# Mutating a minibinder against shikimate kinase

The binder covers a patch of an actinomycete shikimate kinase where a beta strand lies beside a helix. The strand offers backbone groups for hydrogen bonding, and side chains from both elements form a mostly nonpolar surface with acidic residues at one end. All structures and binding effects described here are computed, not measured.

Target sequence: MGEPATDAWTGPMAWTGPMVVLVGAPGAGKTTVGTQLARRWGVGFRDTDADIEAALGTTVADIFLDHGEEYFRLAERRAVAAALADHRGVLALGGGAVLDAENRTLLAGHRVVYLEVGVSDAVRRVGLARDRPLLVEGPRTRLAALLRARRPLYAEVATVVIDTAGHEPDEVTDLLAAALGPLLAGGSEPDEAADAAGGSEPDEAADAAGGSEPDEAADAAGGKR

Starting binder, 63 residues: MDDKLIIELKQPLKSGGKKGSLIIELRKTENGKYYLKFDKDFKVPVTKENISEKLSKFLNVIK

Predicted complex (target, then binder):
Amino acid sequence: MGEPATDAWTGPMAWTGPMVVLVGAPGAGKTTVGTQLARRWGVGFRDTDADIEAALGTTVADIFLDHGEEYFRLAERRAVAAALADHRGVLALGGGAVLDAENRTLLAGHRVVYLEVGVSDAVRRVGLARDRPLLVEGPRTRLAALLRARRPLYAEVATVVIDTAGHEPDEVTDLLAAALGPLLAGGSEPDEAADAAGGSEPDEAADAAGGSEPDEAADAAGGKR
Amino acid sequence: MDDKLIIELKQPLKSGGKKGSLIIELRKTENGKYYLKFDKDFKVPVTKENISEKLSKFLNVIK
Repeated sequence: MGEPATDAWTGPMAWTGPMVVLVGAPGAGKTTVGTQLARRWGVGFRDTDADIEAALGTTVADIFLDHGEEYFRLAERRAVAAALADHRGVLALGGGAVLDAENRTLLAGHRVVYLEVGVSDAVRRVGLARDRPLLVEGPRTRLAALLRARRPLYAEVATVVIDTAGHEPDEVTDLLAAALGPLLAGGSEPDEAADAAGGSEPDEAADAAGGSEPDEAADAAGGKR
Repeated sequence: MDDKLIIELKQPLKSGGKKGSLIIELRKTENGKYYLKFDKDFKVPVTKENISEKLSKFLNVIK
């Protein structure tokens, strides 16, 4: 009878959902940070916007223009459900996925990381300030309104929030890996059944993130007789 | 107290009180130093390199 992890979603049965789910507004860095985390942990990266684009054969922007938001949200709902069921690595959701109450319900029990971004950083990162002429309200005002409207929904689903303001993606990745590592490892220590270091690193210098702790398995007090 | 909140973790309570969660914060001082804050009372200085270790020790204590 193994002890359960500290997280509800890592109970006795193998967890079948994503290792972490990233949410946040456009420009928050979900793809960059998500890809870096996935590489660091030796797992795959998946993005529901990319899933929708592949399924429909066109870009999210064109789907909005050609079919409207309601159509996109229905496709998004399917993509989110499928990815939560199928993907084991790092999963990024599109910025508006949290608008759908059923998506928020499905996120319950998952480890959800909200990458929080300030308006100025978001505007710069999505390229709206660089080469788009002024629209009716301007890109900063529209993005600020979007952030204000969606922030409570991101906060509702998140079990982890990181403020990305003033941090480069590499630093965000480092901080998240450090904070999440203990939670992903079942809440503290390597499983004794896993034996510790020297393990089987799949493909990267993988295990770099502290997977090879020397000798902890040699802990004296807890030895069974 | 005006330190910058970098990461907020909502750690659910294991024995399922109501909607109780332990709030763990990674914060950064004006001088660029990091610390973990557990609820409102307890701060532990950390570095980027030992956040995982310090957090693991705390989680083991409260399990």

At the start, the binder's first strand pairs with the target's strand: binder Ile6, Glu8 and Lys10 make backbone hydrogen bonds with target Asp163, Val161 and Thr159, respectively. The binder's helix rests against target Ala178, Ala179 and Pro182. Each trial mutates the parent sequence, meaning the best design so far, and is judged against it.

1. Leu9Met is predicted to be advantageous. In the binder's first strand, leucine contacts only target Val160, whereas methionine also reaches Ala179 and Leu183 on the target helix, and the binder shifts its position. The longer, flexible side chain probably helps by bridging the nonpolar surfaces of strand and helix. Met9 joins the parent sequence.

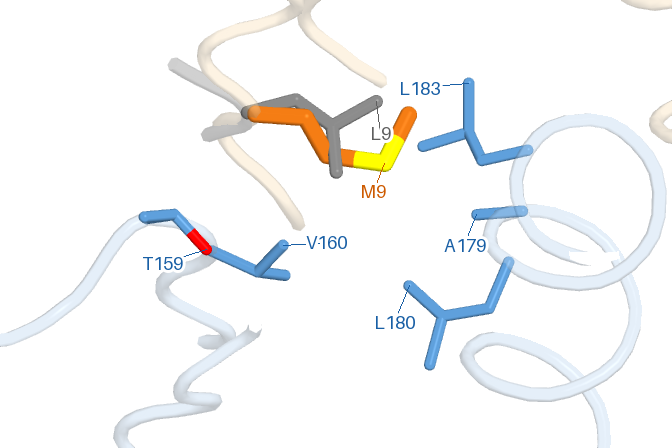
Leu9Met, with the old side chain in gray, the new one in orange, and target Thr159, Val160, Ala179, Leu180 and Leu183 in blue. In every panel, a dashed line is a polar contact in that particular model; the discussion ignores those that don't recur across predictions.

2. Gln11Glu is predicted to be severely damaging. Gln11, further along the first strand, lies against target Leu183, and the variant has no reliable modelled placement on the target. Glutamate is nearly the same shape as glutamine, so the likely problem is a negative charge beside a nonpolar contact. Gln11 stays.

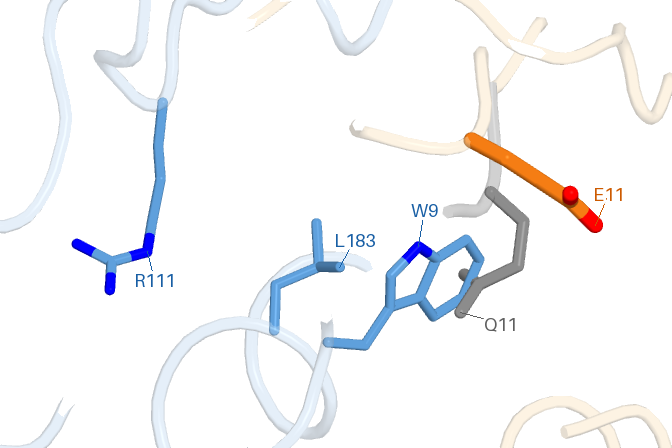
Gln11Glu with target Trp9, Arg111 and Leu183.

3. Ser56Tyr, in the binder's helix, is predicted to be highly damaging. Serine only grazes target Pro182, and with tyrosine no convincing complex emerges. A bulky ring may be hard to fit among this parent's side chains, although so marginal a contact does not explain the size of the loss. The mutation is dropped.

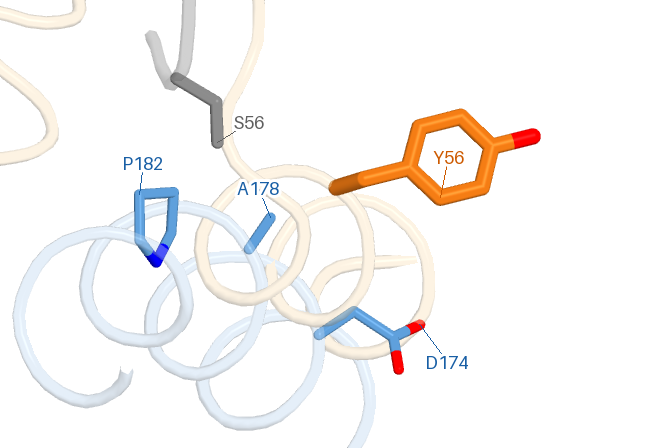
Ser56Tyr with target Asp174, Ala178 and Pro182.

4. Ile6Tyr is predicted to be strongly damaging. Binder Ile6 pairs with target Asp163 through the backbone, and the mutation leaves the binding arrangement uncertain. Tyrosine has the same backbone groups, so the cause presumably lies in the side chain: compact, beta-branched isoleucine may seat the pairing strand in a way that a ring cannot. Ile6 is kept.

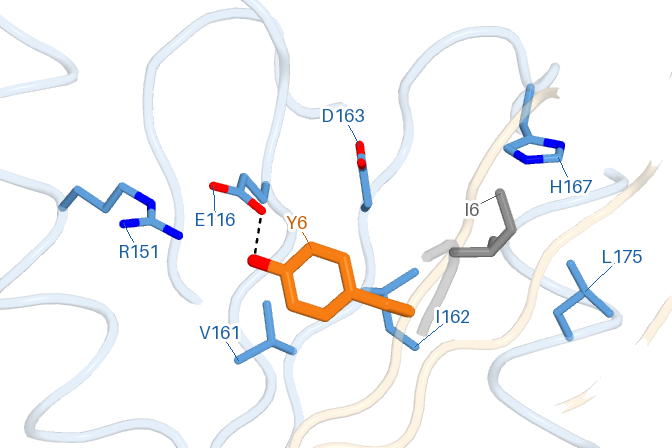
Ile6Tyr with target Glu116, Arg151, Val161, Ile162, Asp163, His167 and Leu175.

5. Leu26Lys, in the binder's second strand, is predicted to be very damaging. Leucine makes only glancing contact with target Leu175, yet the lysine variant cannot be placed with confidence. Leu26 may support the binder's own nonpolar packing just behind the interface, where a charge would be costly. The parent sequence is unchanged.

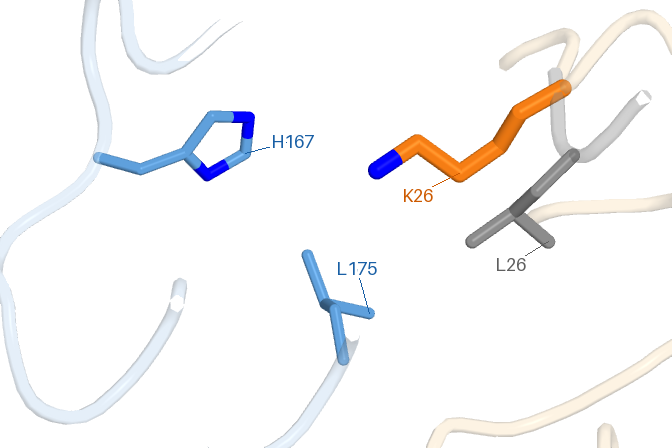
Leu26Lys with target His167 and Leu175.

6. Ile6His is predicted to be severely damaging. The parent's backbone bond to target Asp163 again gives way to an ill-defined complex. Two different rings with polar groups have now failed here, which suggests that the shape and nonpolar character of isoleucine matter even though its contact runs through the backbone. Isoleucine remains.

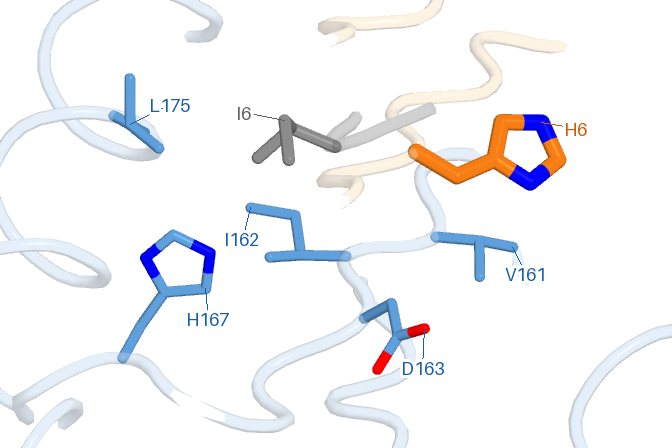
Ile6His with target Val161, Ile162, Asp163, His167 and Leu175.

7. Leu55Ile is predicted to be advantageous. From the binder's helix, both residues rest on target Ala179 and Pro182, so no new partner accounts for the gain. Moving the branch point closer to the backbone may give a closer fit against these compact nonpolar residues. The parent sequence now carries Leu9Met + Leu55Ile.

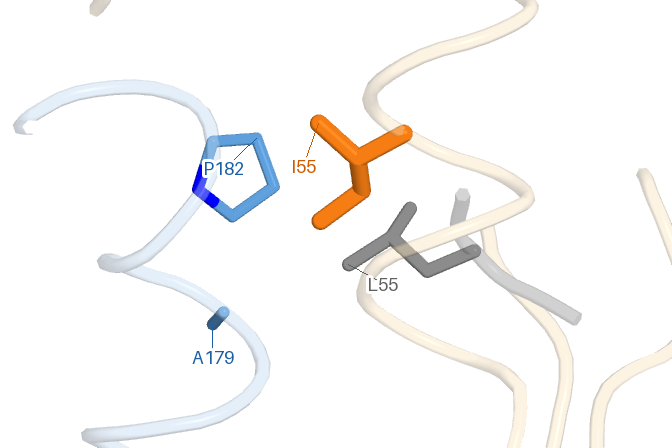
Leu55Ile with target Ala179 and Pro182.

8. Tyr34Trp, in the binder's third strand, is predicted to be highly damaging. Tyrosine sits against target Leu175, while the tryptophan variant has no dependable bound structure. Being aromatic is evidently not enough, and the larger fused ring may crowd this part of the interface. Tyr34 is retained.

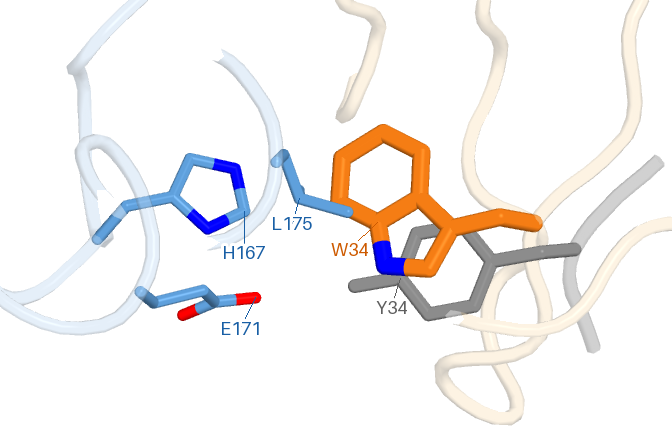
Tyr34Trp with target His167, Glu171 and Leu175.

9. Lys4Arg is predicted to be strongly damaging. In this parent, Lys4, early in the first strand, has no consistent partner on the target, and with arginine the binder's position becomes uncertain. The positive charge is conserved, and the contacts offer no explanation. Lysine stays.

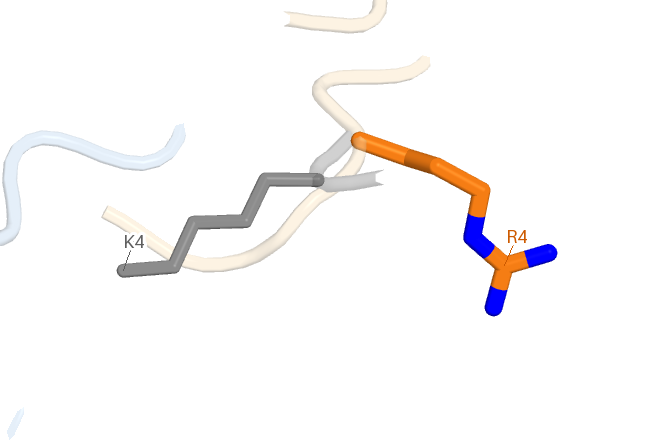
Lys4Arg, with no target residue near enough to be drawn.

10. Gln11Leu is predicted to be tolerated, with no clear gain or loss. In the current parent, Gln11 hydrogen bonds to target Arg111 and touches target Leu183. Leucine gives up the hydrogen bond but keeps the nonpolar contact. Taken with trial 2, this suggests that the bond is dispensable and that an uncharged neighbour suits Leu183. The parent sequence keeps glutamine.

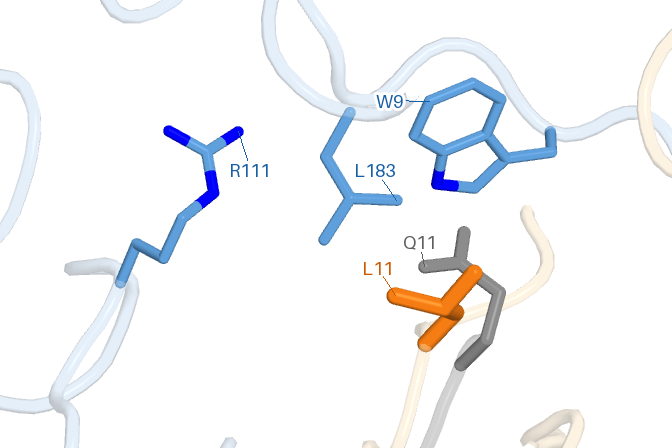
Gln11Leu with target Trp9, Arg111 and Leu183.

11. Met9Ser is predicted to be severely damaging. Methionine spans target Val160, Ala179 and Leu183, and with serine no credible complex is found. A short, polar side chain probably cannot cover this patch. The order of methionine, then leucine, then serine points to a need for nonpolar reach, and Met9 is kept.

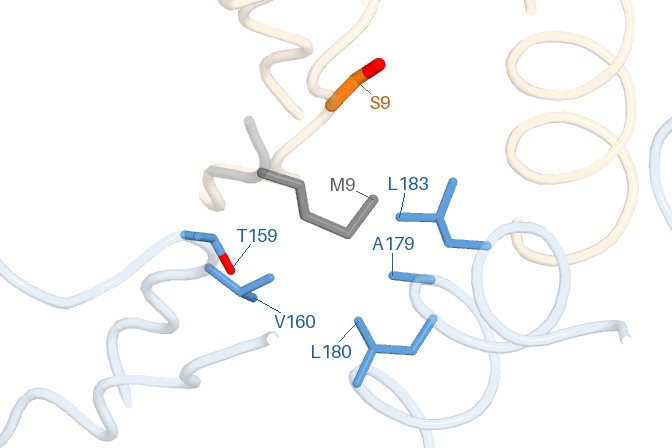
Met9Ser with target Thr159, Val160, Ala179, Leu180 and Leu183.

12. Glu8Asp is predicted to be very damaging. Binder Glu8 bonds to target Val161, backbone to backbone, in the middle of the paired strands, whereas the variant has no well-defined placement. Aspartate keeps the charge but is generally less suited to beta strands, so it may unsettle the pairing. The mutation is discarded.

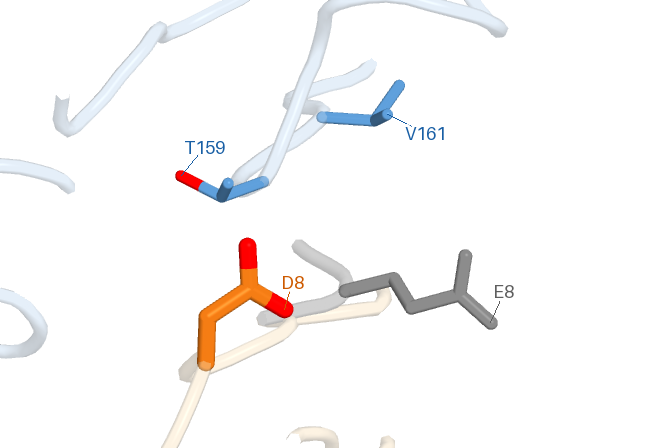
Glu8Asp with target Thr159 and Val161.

13. Ser56Tyr, tried now on the parent carrying Ile55, is predicted to be tolerated. Where serine only brushes target Pro182, tyrosine settles against it, but the extra contact brings no clear benefit, so Ser56 stays. The only sequence difference from trial 3 is the adjacent Leu55Ile, which may make the ring easier to accommodate.

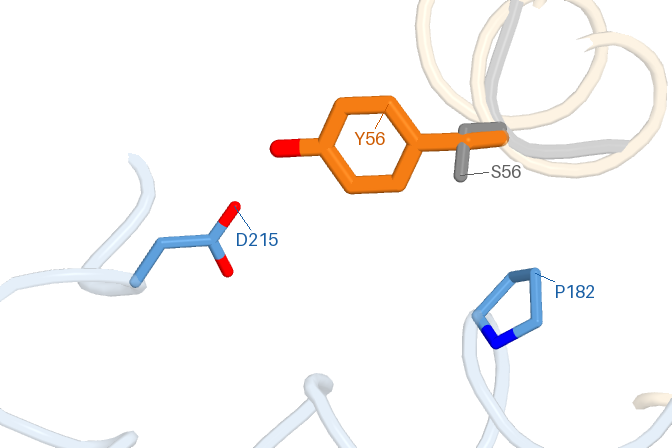
Ser56Tyr with target Pro182 and Asp215.

14. Phe42Thr, in the binder's fourth strand, is predicted to be advantageous. Neither residue makes lasting contact with the target, so the interface contacts do not explain the gain. Threonine is smaller, more polar and well suited to strands, and it may act through the binder's own fold. Thr42 enters the parent sequence.

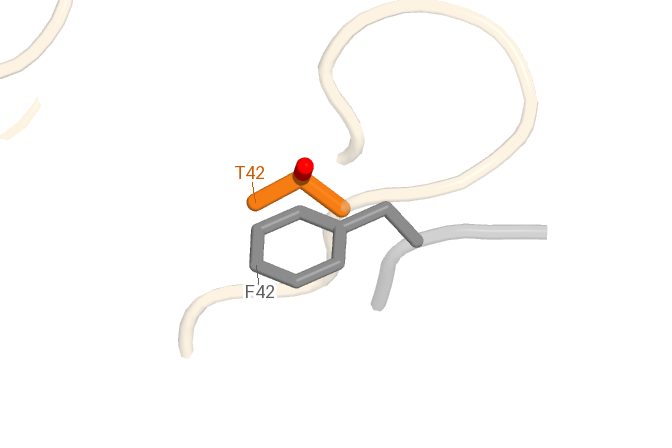
Phe42Thr, with no target residue near enough to be drawn.

15. Lys4Arg, tried now on the parent carrying Thr42, is predicted to be tolerated. Here lysine hydrogen bonds to the backbone of target Ala165. Arginine keeps that bond and adds a salt bridge to target Asp163, yet fares about the same, perhaps because ion pairs exposed to water often contribute little. Lys4 is retained. Only Phe42Thr separates this trial from trial 9, so a prediction can depend on a residue that is not itself part of the interface.

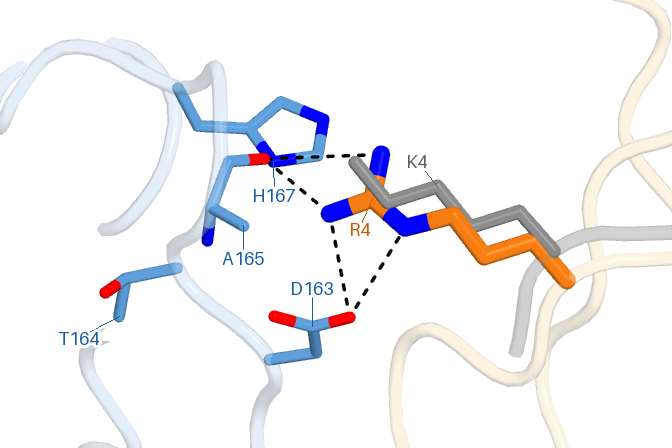
Lys4Arg with target Asp163, Thr164, Ala165 and His167.

The best design overall is Leu9Met + Leu55Ile + Phe42Thr. It is predicted to bind far better than the starting binder, and its interface is modelled with confidence.

Final sequence: MDDKLIIEMKQPLKSGGKKGSLIIELRKTENGKYYLKFDKDTKVPVTKENISEKISKFLNVIK

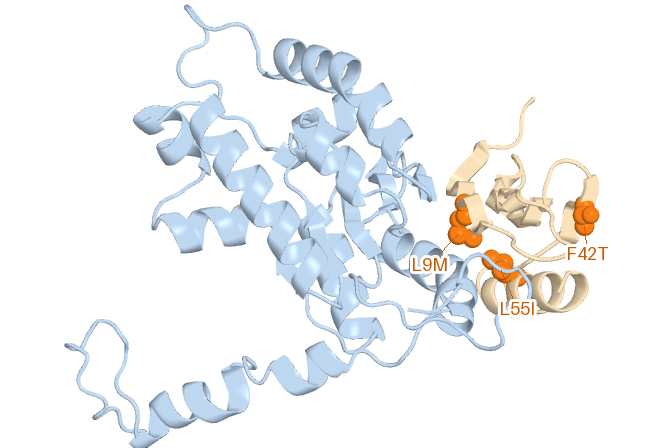
The whole final complex, with the target in pale blue, the binder in pale orange, and binder Met9, Thr42 and Ile55 as orange spheres.

Against this target, the predictions favor a binder strand whose positions 6, 8 and 10 pair with the backbone of target Asp163, Val161 and Thr159. Side chains still matter along this strand, with isoleucine preferred at 6 and glutamate at 8. The residues in between supply nonpolar packing: binder Ile7 covers target Ile162, Leu175 and Leu176, while a long, flexible methionine at 9 links target Val160 to Ala179 and Leu183. Position 11 accepts uncharged glutamine or leucine.

Along the target helix, the predictions favor isoleucine at binder position 55, against Ala179 and Pro182, and tyrosine at 34, against Leu175. Other modelled contacts persist from the start but are untested by mutation: binder Lys48 forms a salt bridge with target Glu171, binder Ile51 meets target Ala178, and binder Ser52 hydrogen bonds to that alanine's backbone while touching target Pro182.

The changes to avoid in the binder, according to the predictions, are tyrosine or histidine at 6, aspartate at 8, a small polar residue at 9, a negative charge at 11, lysine in place of nonpolar Leu26, and a larger ring at 34. Extra contacts from positions 4 and 56 are neutral at best and depend on the parent, while away from the interface threonine is favored over phenylalanine at 42.